How does an antibody hold a surface crowded with negative charge? The target here, a putative Xre family DNA binding protein from Gordonia, presents a helix lined with aspartate and glutamate, with arginines and hydrophobic patches nearby. Charged groups like these are comfortable in water, so covering them has a cost that the binder must repay.

All the structures and binding outcomes here are computed predictions, and none has been measured in the lab.

The target: MIDYDTREAAFRAEMTADERAESDARTKNIELQGHLAQVTYDARTRAGLTLADLAERIGEPVDFVEDIEDSGVTPTIELLDRIARACGERLTFTFTAA

The starting antibody Fv: VH: EVKLLESGPGLVQPSQTLSLTCTVSGFPLENFNFSWVRQPPGKGLEWIAAILGGGITYYNSALKSRLSINRDTSKSQVFLKMNSLQTEDTAIYFCTRINFFGNPKYWGPGTMVTVSS VL: DIQMTQSPPSLSASLGDKVTITCQASQDIYRFLAWYQQKPGKAPRQLIRYANKHRLGTPSRFSGSGSGRDFSFSISNVASEDIASYYCLQTVRTPTFGAGTKLEIK

Computed backbone of the complex, before any changes:
Amino acid sequence: MIDYDTREAAFRAEMTADERAESDARTKNIELQGHLAQVTYDARTRAGLTLADLAERIGEPVDFVEDIEDSGVTPTIELLDRIARACGERLTFTFTAA
Amino acid sequence: EVKLLESGPGLVQPSQTLSLTCTVSGFPLENFNFSWVRQPPGKGLEWIAAILGGGITYYNSALKSRLSINRDTSKSQVFLKMNSLQTEDTAIYFCTRINFFGNPKYWGPGTMVTVSS
Amino acid sequence: DIQMTQSPPSLSASLGDKVTITCQASQDIYRFLAWYQQKPGKAPRQLIRYANKHRLGTPSRFSGSGSGRDFSFSISNVASEDIASYYCLQTVRTPTFGAGTKLEIK
């Protein structure tokens, strides 16, 4: 599976400087959204839950849960906490040096 | 419930400017991404423009010089303008909400635009 | 821009058949390809994302495969409700649709 960084690296080789600057700004947001989607997908599948099972547990429409895993919405920290608990896990996060 | 509804002039003349409005409901506008896709009668789908939650815009390269996409978050509306209309711009125009990679999931019903003298 | 060559442009099938539609990209799009169904008079609906992942509510008889430049979409056990046009979409760069495939039931 090609991750988001690999996709952008392939494009950069063909870009002008202006195109790279625009792509870099776009990529920054995509990386985070992709990570949040992946974390959600992994937690749900580790717990053996369907999209419908998770939706029921967190009190959200099933399409909304699919949107999170499709990078269609940015989940709030409160929502991520509810998802983690529904999957038998705990939300933690840290800031690391760039 | 996510809803999108397009509105436009219906019939326009060549060389005029098309103005389309997409009214959205069921979610706050400002953190979501939108695109416009058109379909000439009996033909395939053509992606034409997108506006992202941060305000960045993208355009179909063949149409870019004639296009402008904007939004008004206070009115929950997304707009498309297309200058210098020609008869080949006749199409159904769809508003879509897209994921951060650009894939439409939610579509409006479309609005027909006919460019004819 | 990335060109998507979709084939065939139309096809006719009997109920219960298996049909296959292909899309070829002009350059590597990895797995960033989706398949859409459009029934007459309706807006399109995404069936398959990321080359082979089902959208919620997509019947299992629909499938997608491929990576890189060559992609396939198949309908097994074709039913009358499958009368539609089908489109691939790449989103690696400025999005581009394939030209579409019209499915008819004979």
């Amino acid at each position: 599976m090609i991750d988001y960084d690999t996709r952008e690296a392939a494009f950069r080789a063909e870009m002008t400087a202006d195109e790279r600057a625009e792509s870099d700004a776009r990529t920054k947001n995509i990386e985070l959204q992709g990570h949040l989607a992946q974390v959600t997908y992994d937690a749900r599948t580790r717990a053996g839950l369907t999209l419908a099972d998770l939706a029921e547990r967190i009190g959200e429409p099933v399409d909304f849960v699919e949107d999170i895993e499709d990078s269609g919405v940015t989940p709030t920290i409160e929502l991520l906490d509810r998802i983690a608990r529904a999957c038998g896990e705990r939300l933690t996060f840290t800031f690391t040096a760039a | 419930e996510v809803k999108l509804l397009e509105s436009g002039p219906g019939l326009v003349q060549p060389s005029q400017t098309l103005s389309l409005t997409c009214t959205v409901s069921g979610f706050p506008l400002e953190n979501f991404n939108f695109s416009w896709v058109r379909q000439p009668p009996g033909k395939g789908l053509e992606w034409i423009a997108a506006i992202l939650g941060g305000g960045i815009t993208y355009y179909n390269s063949a149409l870019k010089s004639r296009l402008s996409i904007n939004r008004d978050t206070s009115k929950s509306q997304v707009f498309l303008k297309m200058n210098s209309l020609q008869t080949e711009d006749t199409a159904i125009y769809f508003c879509t909400r897209i994921n951060f990679f650009g894939n439409p999931k939610y579509w409006g019903p479309g609005t027909m635009v006919t460019v004819s003298s | 821009d990335i060109q998507m060559t979709q084939s065939p442009p139309s096809l006719s099938a009997s109920l219960g058949d298996k049909v296959t539609i292909t899309c070829q990209a002009s350059q590597d799009i990895y797995r960033f390809l989706a398949w859409y169904q459009q029934k007459p008079g309706k807006a399109p609906r995404q069936l398959i994302r990321y080359a082979n992942k089902h959208r919620l509510g997509t019947p299992s008889r629909f499938s997608g495969s491929g990576s890189g430049r060559d992609f396939s979409f198949s309908i097994s056990n074709v039913a009358s409700e499958d009368i539609a046009s089908y489109y691939c979409l790449q989103t690696v760069r400025t999005p581009t649709f394939g030209a579409g495939t019209k499915l008819e039931i004979k």

H: and L: mark the antibody's heavy and light chains, and residues without a prefix belong to the target. Numbering runs sequentially along each chain. Each trial mutates the current lead, the best design so far, and is compared with it.

## Trial 1: Charges on both chains

Q: H:Lys105 forms salt bridges with Asp63, Glu66 and Asp67. L:Val92 and L:Arg93 rest against Phe11, and the arginine also pairs with Glu14. What does H:K105Q + L:V92Y + L:R93S do?

A: Computed binding goes down sharply, and the complex cannot be modelled reliably. Losing positive charge beside the acidic helix is a plausible cause, though any of the mutations could contribute.

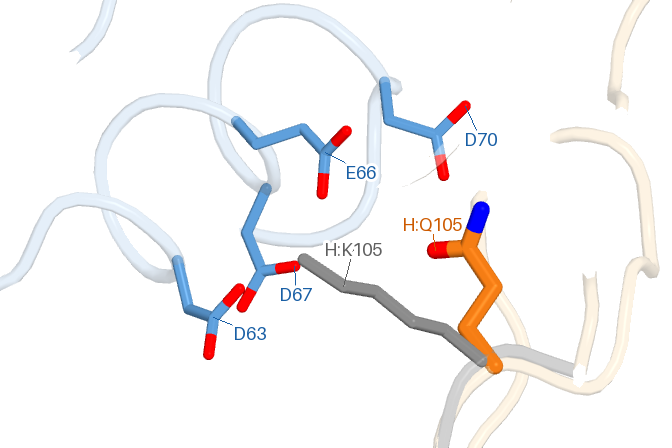
H:K105Q overlaid on the earlier pose near Asp63, Glu66, Asp67 and Asp70, with the old side chain gray, the new one orange and target residues blue. Here and below, any dashes link polar atoms that lie close in one sampled model; the text goes by what most predictions agree on, which may be fewer bonds.

## Trial 2: Aliphatic side chains

Q: H:Arg97 pairs with Asp67, while L:Leu56 touches Val62 and hydrogen-bonds to Glu66 through its backbone. How does H:R97L + L:L56I fare?

A: Computed binding goes far down, with no dependable pose. Leucine cannot form a salt bridge, which probably matters more than exchanging one hydrophobic isomer for another.

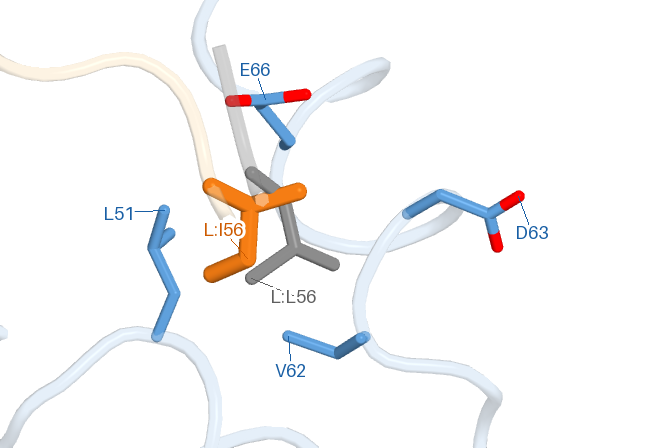
L:L56I beside Leu51, Val62, Asp63 and Glu66.

## Trial 3: Rings at basic positions

Q: H:K105Y + L:R93H replaces the lysine at the acidic helix and the arginine beside Phe11 and Glu14. Can rings do their work?

A: Computed binding goes down steeply, and the antibody's placement becomes uncertain. Tyrosine is neutral and histidine mostly so, so both sites likely lose electrostatic attraction.

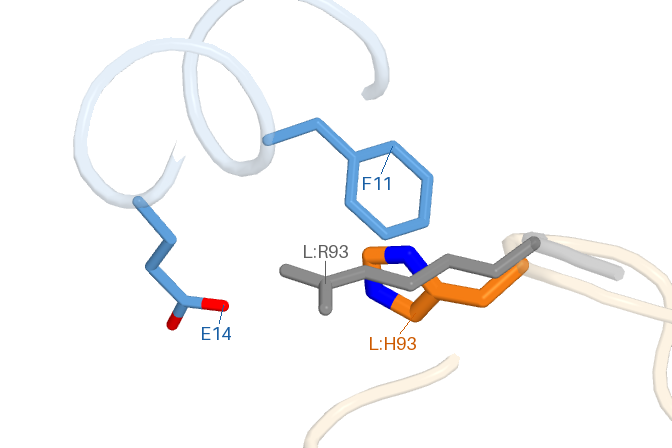
L:R93H overlaid on the earlier pose near Phe11 and Glu14.

## Trial 4: Charges at hydrophobic positions

Q: H:Phe100 lies against Gln33, Ser71 and Val73, with a backbone hydrogen bond to Ser71. L:Leu56 meets Val62. What follows from H:F100E + L:L56R?

A: A large loss: computed binding goes down and no trustworthy pose emerges. Both mutations put charge where a nonpolar side chain made contact, perhaps costing more in desolvation than they return.

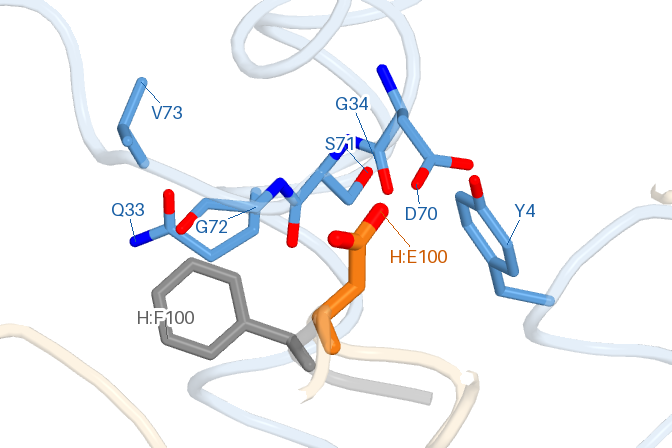
H:F100E overlaid on the earlier pose near Gln33, Asp70, Ser71 and Val73.

## Trial 5: Within CDR-H3

Q: H:F100S + H:K105D changes the ring beside Val73 and the lysine among the carboxylates. How does the interface respond?

A: Computed binding goes down heavily, leaving the arrangement unresolved. Serine offers little packing surface, and aspartate would be expected to repel the acidic helix.

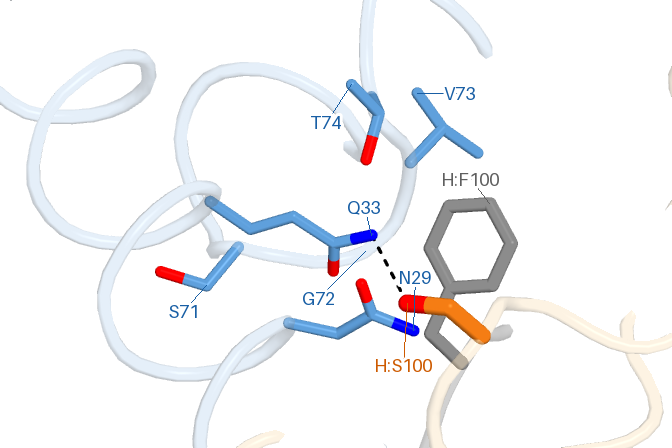
H:F100S with Gln33, Ser71, Gly72 and Val73.

## Trial 6: Exchanging arginines

Q: H:Arg97 pairs with Asp67, and L:Arg55 bridges Glu66 and Asp70. What about H:R97H + L:R55K?

A: Computed binding goes down by a wide margin, without a credible pose. Histidine is shorter and usually uncharged, while lysine keeps the charge but lacks arginine's broad hydrogen-bonding head. Either difference might be responsible.

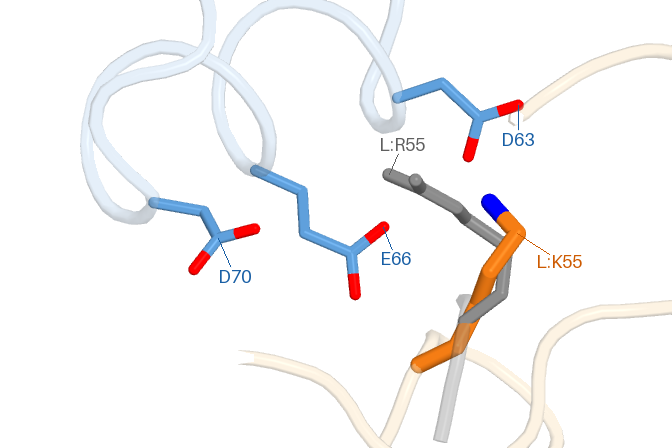
L:R55K near Asp63, Glu66 and Asp70.

## Trial 7: Along the acidic helix

Q: H:Tyr106 leans on Asp67 and hydrogen-bonds to it, and L:Arg55 engages Glu66 and Asp70. Where does H:Y106M + L:R55A lead?

A: To a steep fall, as computed binding goes down and the docking becomes unreliable. Neither new side chain is a hydrogen-bond donor, which may leave the carboxylates short of partners.

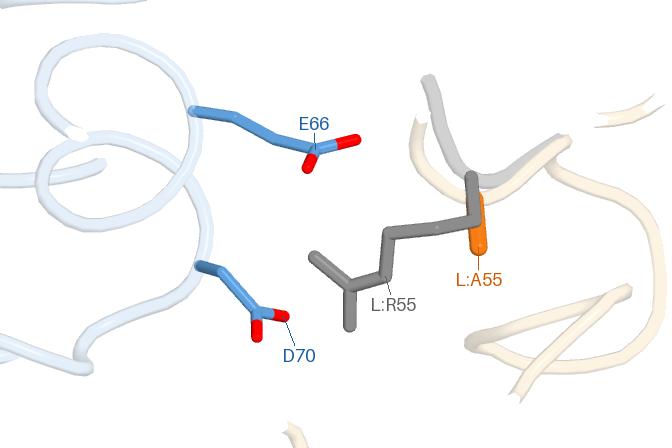
L:R55A overlaid on the earlier pose near Glu66 and Asp70.

## Trial 8: Redistributing bulk

Q: H:Asn31 has no lasting target contact, L:Phe32 touches Arg7, and L:Val92 contacts Phe11 while its backbone bonds to Arg7. What does H:N31A + L:F32G + L:V92Y do?

A: Computed binding goes up, and this becomes the current lead. L:Tyr92 sits against Phe11 but loses the Arg7 bond, and neither H:Ala31 nor L:Gly32 holds a steady contact. Removing one ring may make room for another, though the credit cannot be divided. L:V92Y also appeared in trial 1, so its companions seem to matter.

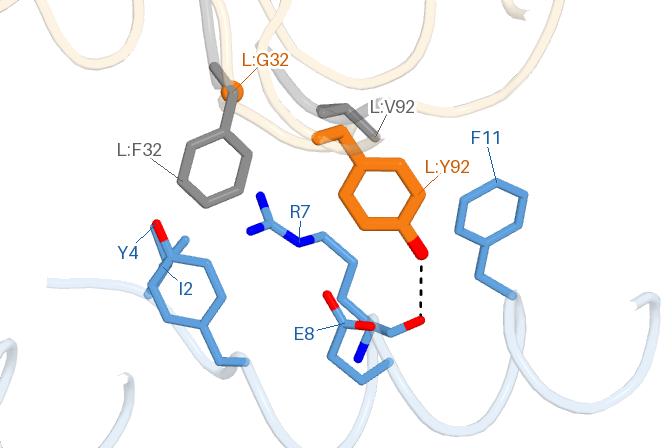
L:V92Y and L:F32G near Tyr4, Arg7, Glu8 and Phe11.

## Trial 9: Center and edges

Q: L:Tyr30 grazes Thr6 and Arg7, L:Thr94 brushes Arg26, and H:Arg97 still pairs with Asp67. How does H:R97P + L:Y30A + L:T94L compare?

A: Computed binding goes down drastically, and no pose can be trusted. Proline is the likeliest cause, since it removes the charge and constrains the backbone at the base of CDR-H3.

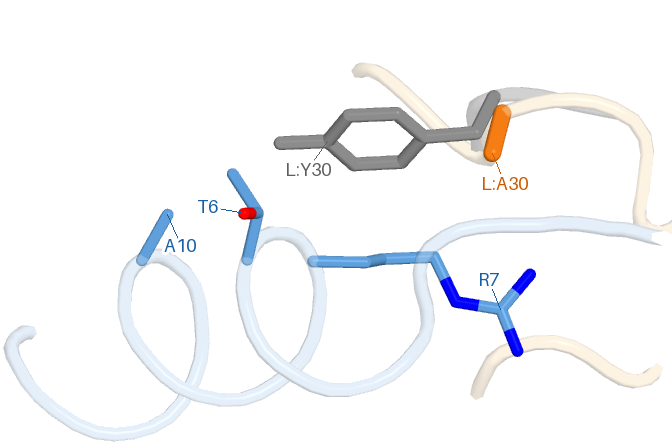
L:Y30A overlaid on the earlier pose near Thr6, Arg7 and Ala10.

## Trial 10: Reversing a charge

Q: L:Ile29 has no regular contact with the target, whereas H:Lys105 meets Asp63, Glu66 and Asp67. What comes of H:K105E + L:I29V?

A: The complex loses definition and computed binding goes far down. Glutamate probably repels the acids that lysine attracted, a much bigger change than trimming an isoleucine.

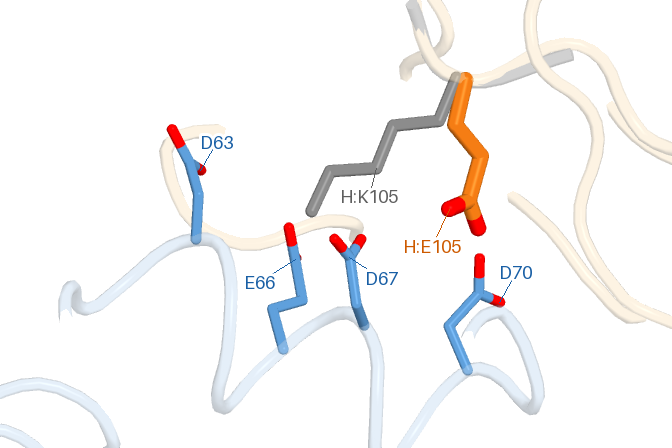
H:K105E overlaid on the earlier pose near Asp63, Glu66, Asp67 and Asp70.

## Trial 11: Two loops together

Q: H:Arg97 holds Asp67, H:Phe100 covers Ser71 and Val73, and L:Gly32 makes no stable contact. What is the effect of H:R97Y + H:F100L + L:G32E?

A: Computed binding goes down severely, with the pose left in doubt. The missing arginine is again a suspect, so this says little about leucine or glutamate individually.

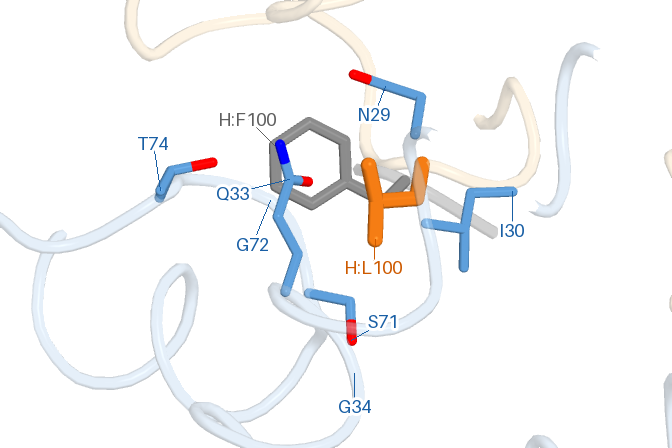
H:F100L with Ile30, Gln33, Gly34 and Ser71.

## Trial 12: Moving an arginine

Q: H:Lys105 retains its acidic partners. L:Arg93 now touches Phe11 and Met15, close to the like charge of Arg26. How does H:K105R + L:R93S perform?

A: Computed binding goes down, though less than in the earlier losses. H:Arg105 preserves the salt bridges and also lies against Glu66. L:Ser93 gains a backbone bond to Arg26 but gives up Phe11 and Met15. That lost packing may outweigh any relief from repulsion, although the bulkier H:Arg105 could also carry a cost.

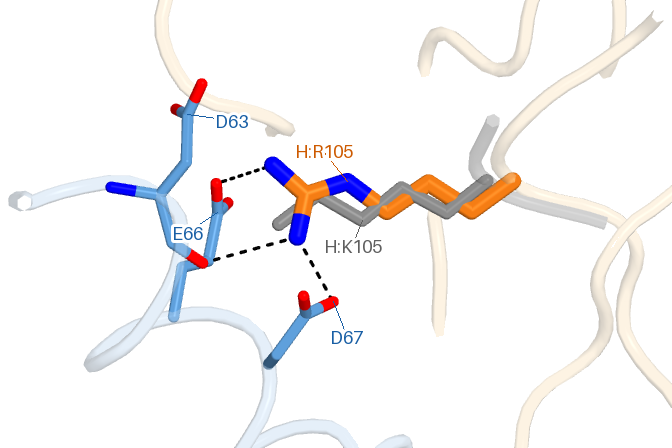
H:K105R among Asp63, Glu66 and Asp67.

## Trial 13: A hydroxyl and an amide

Q: H:Phe101 nestles against Tyr4, Ile30 and Ser71, while H:Lys105 sits at the acidic helix. What happens with H:F101Y + H:K105Q?

A: Computed binding goes down sharply, and no convincing complex forms in the prediction. Every neutral or acidic replacement of H:Lys105 has accompanied such a loss, which points toward the glutamine.

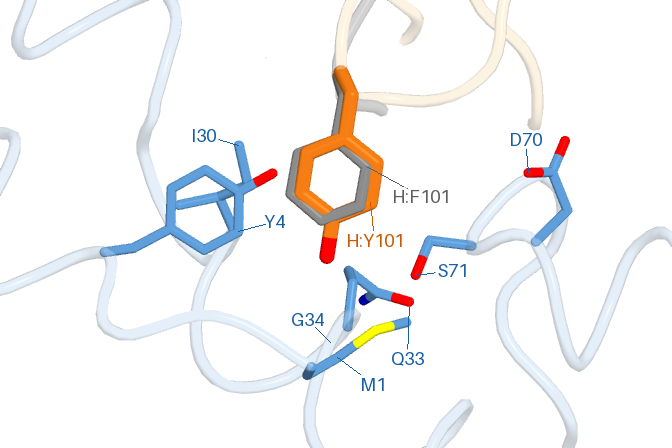
H:F101Y overlaid on the earlier pose near Tyr4, Ile30, Gln33 and Ser71.

## Trial 14: A pair of tyrosines

Q: H:Ile56 only skims Ala25, and H:Phe101 contacts Tyr4, Ile30 and Ser71. What does H:I56Y + H:F101Y bring?

A: Computed binding goes up, and both mutations join the current lead. H:Tyr56 spreads over Glu22 and Ala25. H:Tyr101 keeps the old contacts and adds a backbone hydrogen bond to Arg26. The backbones of L:Thr91 and L:Arg93 also bond to Arg26, and L:Thr94 bonds to Glu22. A closer fit along this helix may explain the gain, though neither tyrosine is tested alone.

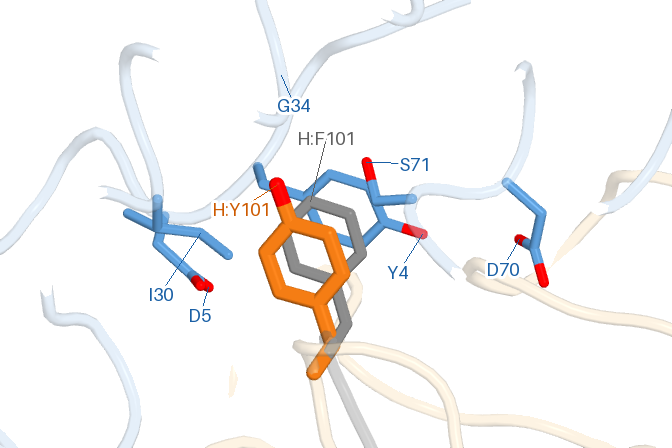
H:F101Y near Tyr4, Ile30, Asp70 and Ser71.

## Trial 15: CDR-H1 and CDR-L3

Q: H:Phe32 rests on Val73, and L:Arg93 touches Met15 while its backbone bonds to Arg26. What results from H:F32Y + L:R93S?

A: Computed binding goes down. H:Tyr32 keeps Val73 and L:Ser93 touches Phe11, but the contacts from position 93 to Met15 and Arg26 vanish. H:Tyr58, H:Tyr101 and L:Thr91 lose their hydrogen bonds to Arg26 too, suggesting that this whole network loosens.

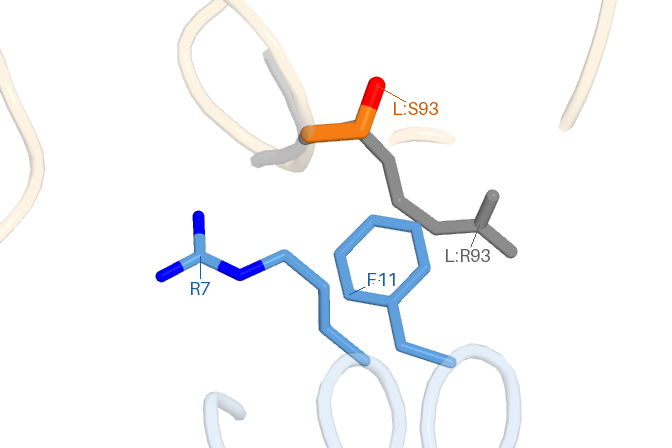
L:R93S near Arg7 and Phe11, with the old binder overlaid on the new pose.

## Trial 16: One ring out, one ring in

Q: L:Tyr30 just reaches Thr6, and L:Leu56 contacts Val62 with its backbone bonded to Glu66. How does L:Y30N + L:L56F turn out?

A: Computed binding goes up, making this the current lead. L:Phe56 keeps both interactions and extends to Leu51, while L:Asn30 has no persistent contact. Fuller coverage of the hydrophobic patch is a reasonable explanation, though removing the tyrosine may also help.

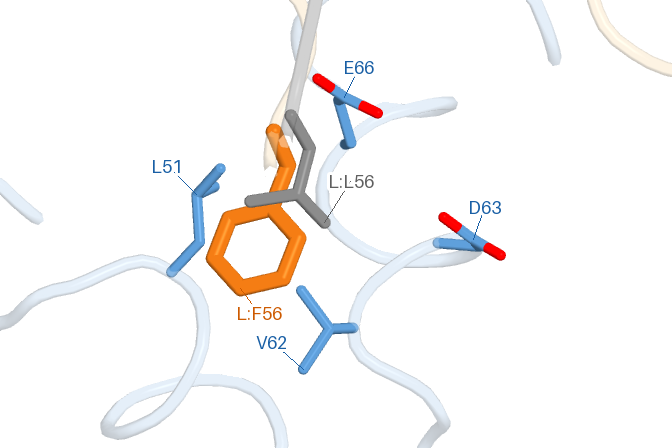
L:L56F beside Leu51, Val62, Asp63 and Glu66.

## Trial 17: Amides for arginines

Q: L:Arg55 bridges Glu66 and Asp70. L:Arg93 now pairs with Glu8, touches Phe11 and Met15, and bonds to Arg26 through its backbone. Can L:R55N + L:R93Q stand in?

A: Computed binding goes down a long way. The pose shifts, with L:Asn55 only grazing Glu66 and L:Gln93 keeping just Phe11. H:Tyr56 trades its Ala25 contact and its bond to Glu22 for contact with Arg26, and H:Tyr58 slips off Glu22. Neutral amides apparently cannot hold the antibody as the salt bridges did.

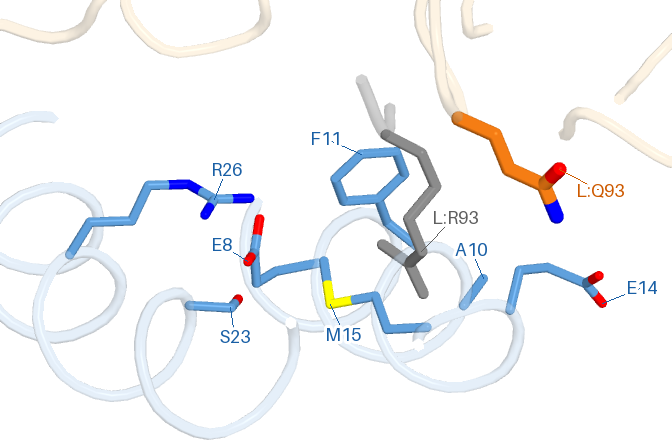
L:R93Q with Glu8, Phe11, Met15 and Arg26.

## Trial 18: CDR-L2 and CDR-L3

Q: L:Lys53 has no consistent target contact, while L:Arg93 engages Glu8, Phe11, Met15 and Arg26. What does L:K53R + L:R93S do?

A: Computed binding goes down. L:Arg53 reaches Tyr41 and H:Lys64 pairs with Glu22, but L:Ser93 retains only Phe11, and L:Thr94 loses its bond to Glu22. The additions seem not to compensate for the missing L:Arg93.

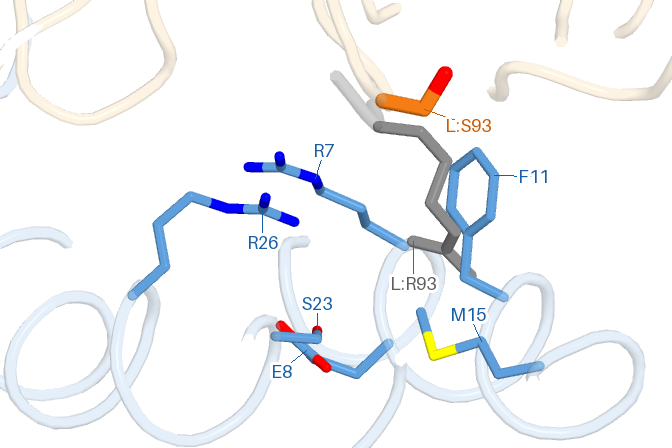
L:R93S with Glu8, Phe11, Met15 and Arg26.

## What the target wants

The best design is the lead from trial 16, carrying H:N31A + H:I56Y + H:F101Y + L:Y30N + L:F32G + L:L56F + L:V92Y. Its computed binding is far above the starting design's, and its interface is predicted with confidence.

Its sequence: VH: EVKLLESGPGLVQPSQTLSLTCTVSGFPLEAFNFSWVRQPPGKGLEWIAAILGGGYTYYNSALKSRLSINRDTSKSQVFLKMNSLQTEDTAIYFCTRINFYGNPKYWGPGTMVTVSS VL: DIQMTQSPPSLSASLGDKVTITCQASQDINRGLAWYQQKPGKAPRQLIRYANKHRFGTPSRFSGSGSGRDFSFSISNVASEDIASYYCLQTYRTPTFGAGTKLEIK

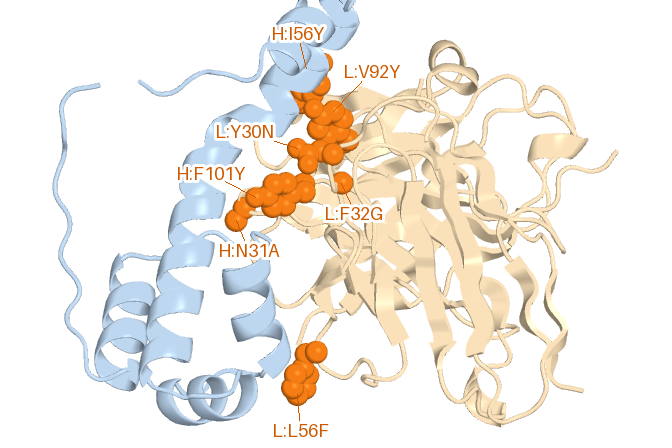
The whole final complex, with the target pale blue, the binder pale orange and side chains that differ from the start shown as orange spheres.

Above all, the predictions favor positive charge facing Asp63, Glu66, Asp67 and Asp70. H:Arg97, H:Lys105 and L:Arg55 supply it, supported by hydrogen bonds from H:Tyr106. L:Arg49 and H:Asn99 also engage this helix but are never varied. L:Arg93 appears to suit a mixed site, pairing with Glu8 while contacting Phe11 and Met15.

Around those charges, the predictions favor aromatic rings: H:Phe100 at Ser71 and Val73, H:Tyr101 at Ile30, H:Tyr56 at Glu22 and Ala25, and L:Phe56 at Leu51 and Val62. L:Tyr92 ends up hydrogen-bonded to Glu8, and Arg26 is held by H:Tyr58 and several backbone groups. Smaller residues are accommodated at light-chain positions 30 and 32.

Because the mutations come in groups, these individual preferences remain inferences. The predictions argue against neutralizing or reversing the charges at the acidic helix, replacing H:Phe100 with a small or charged residue, and shortening L:Arg93.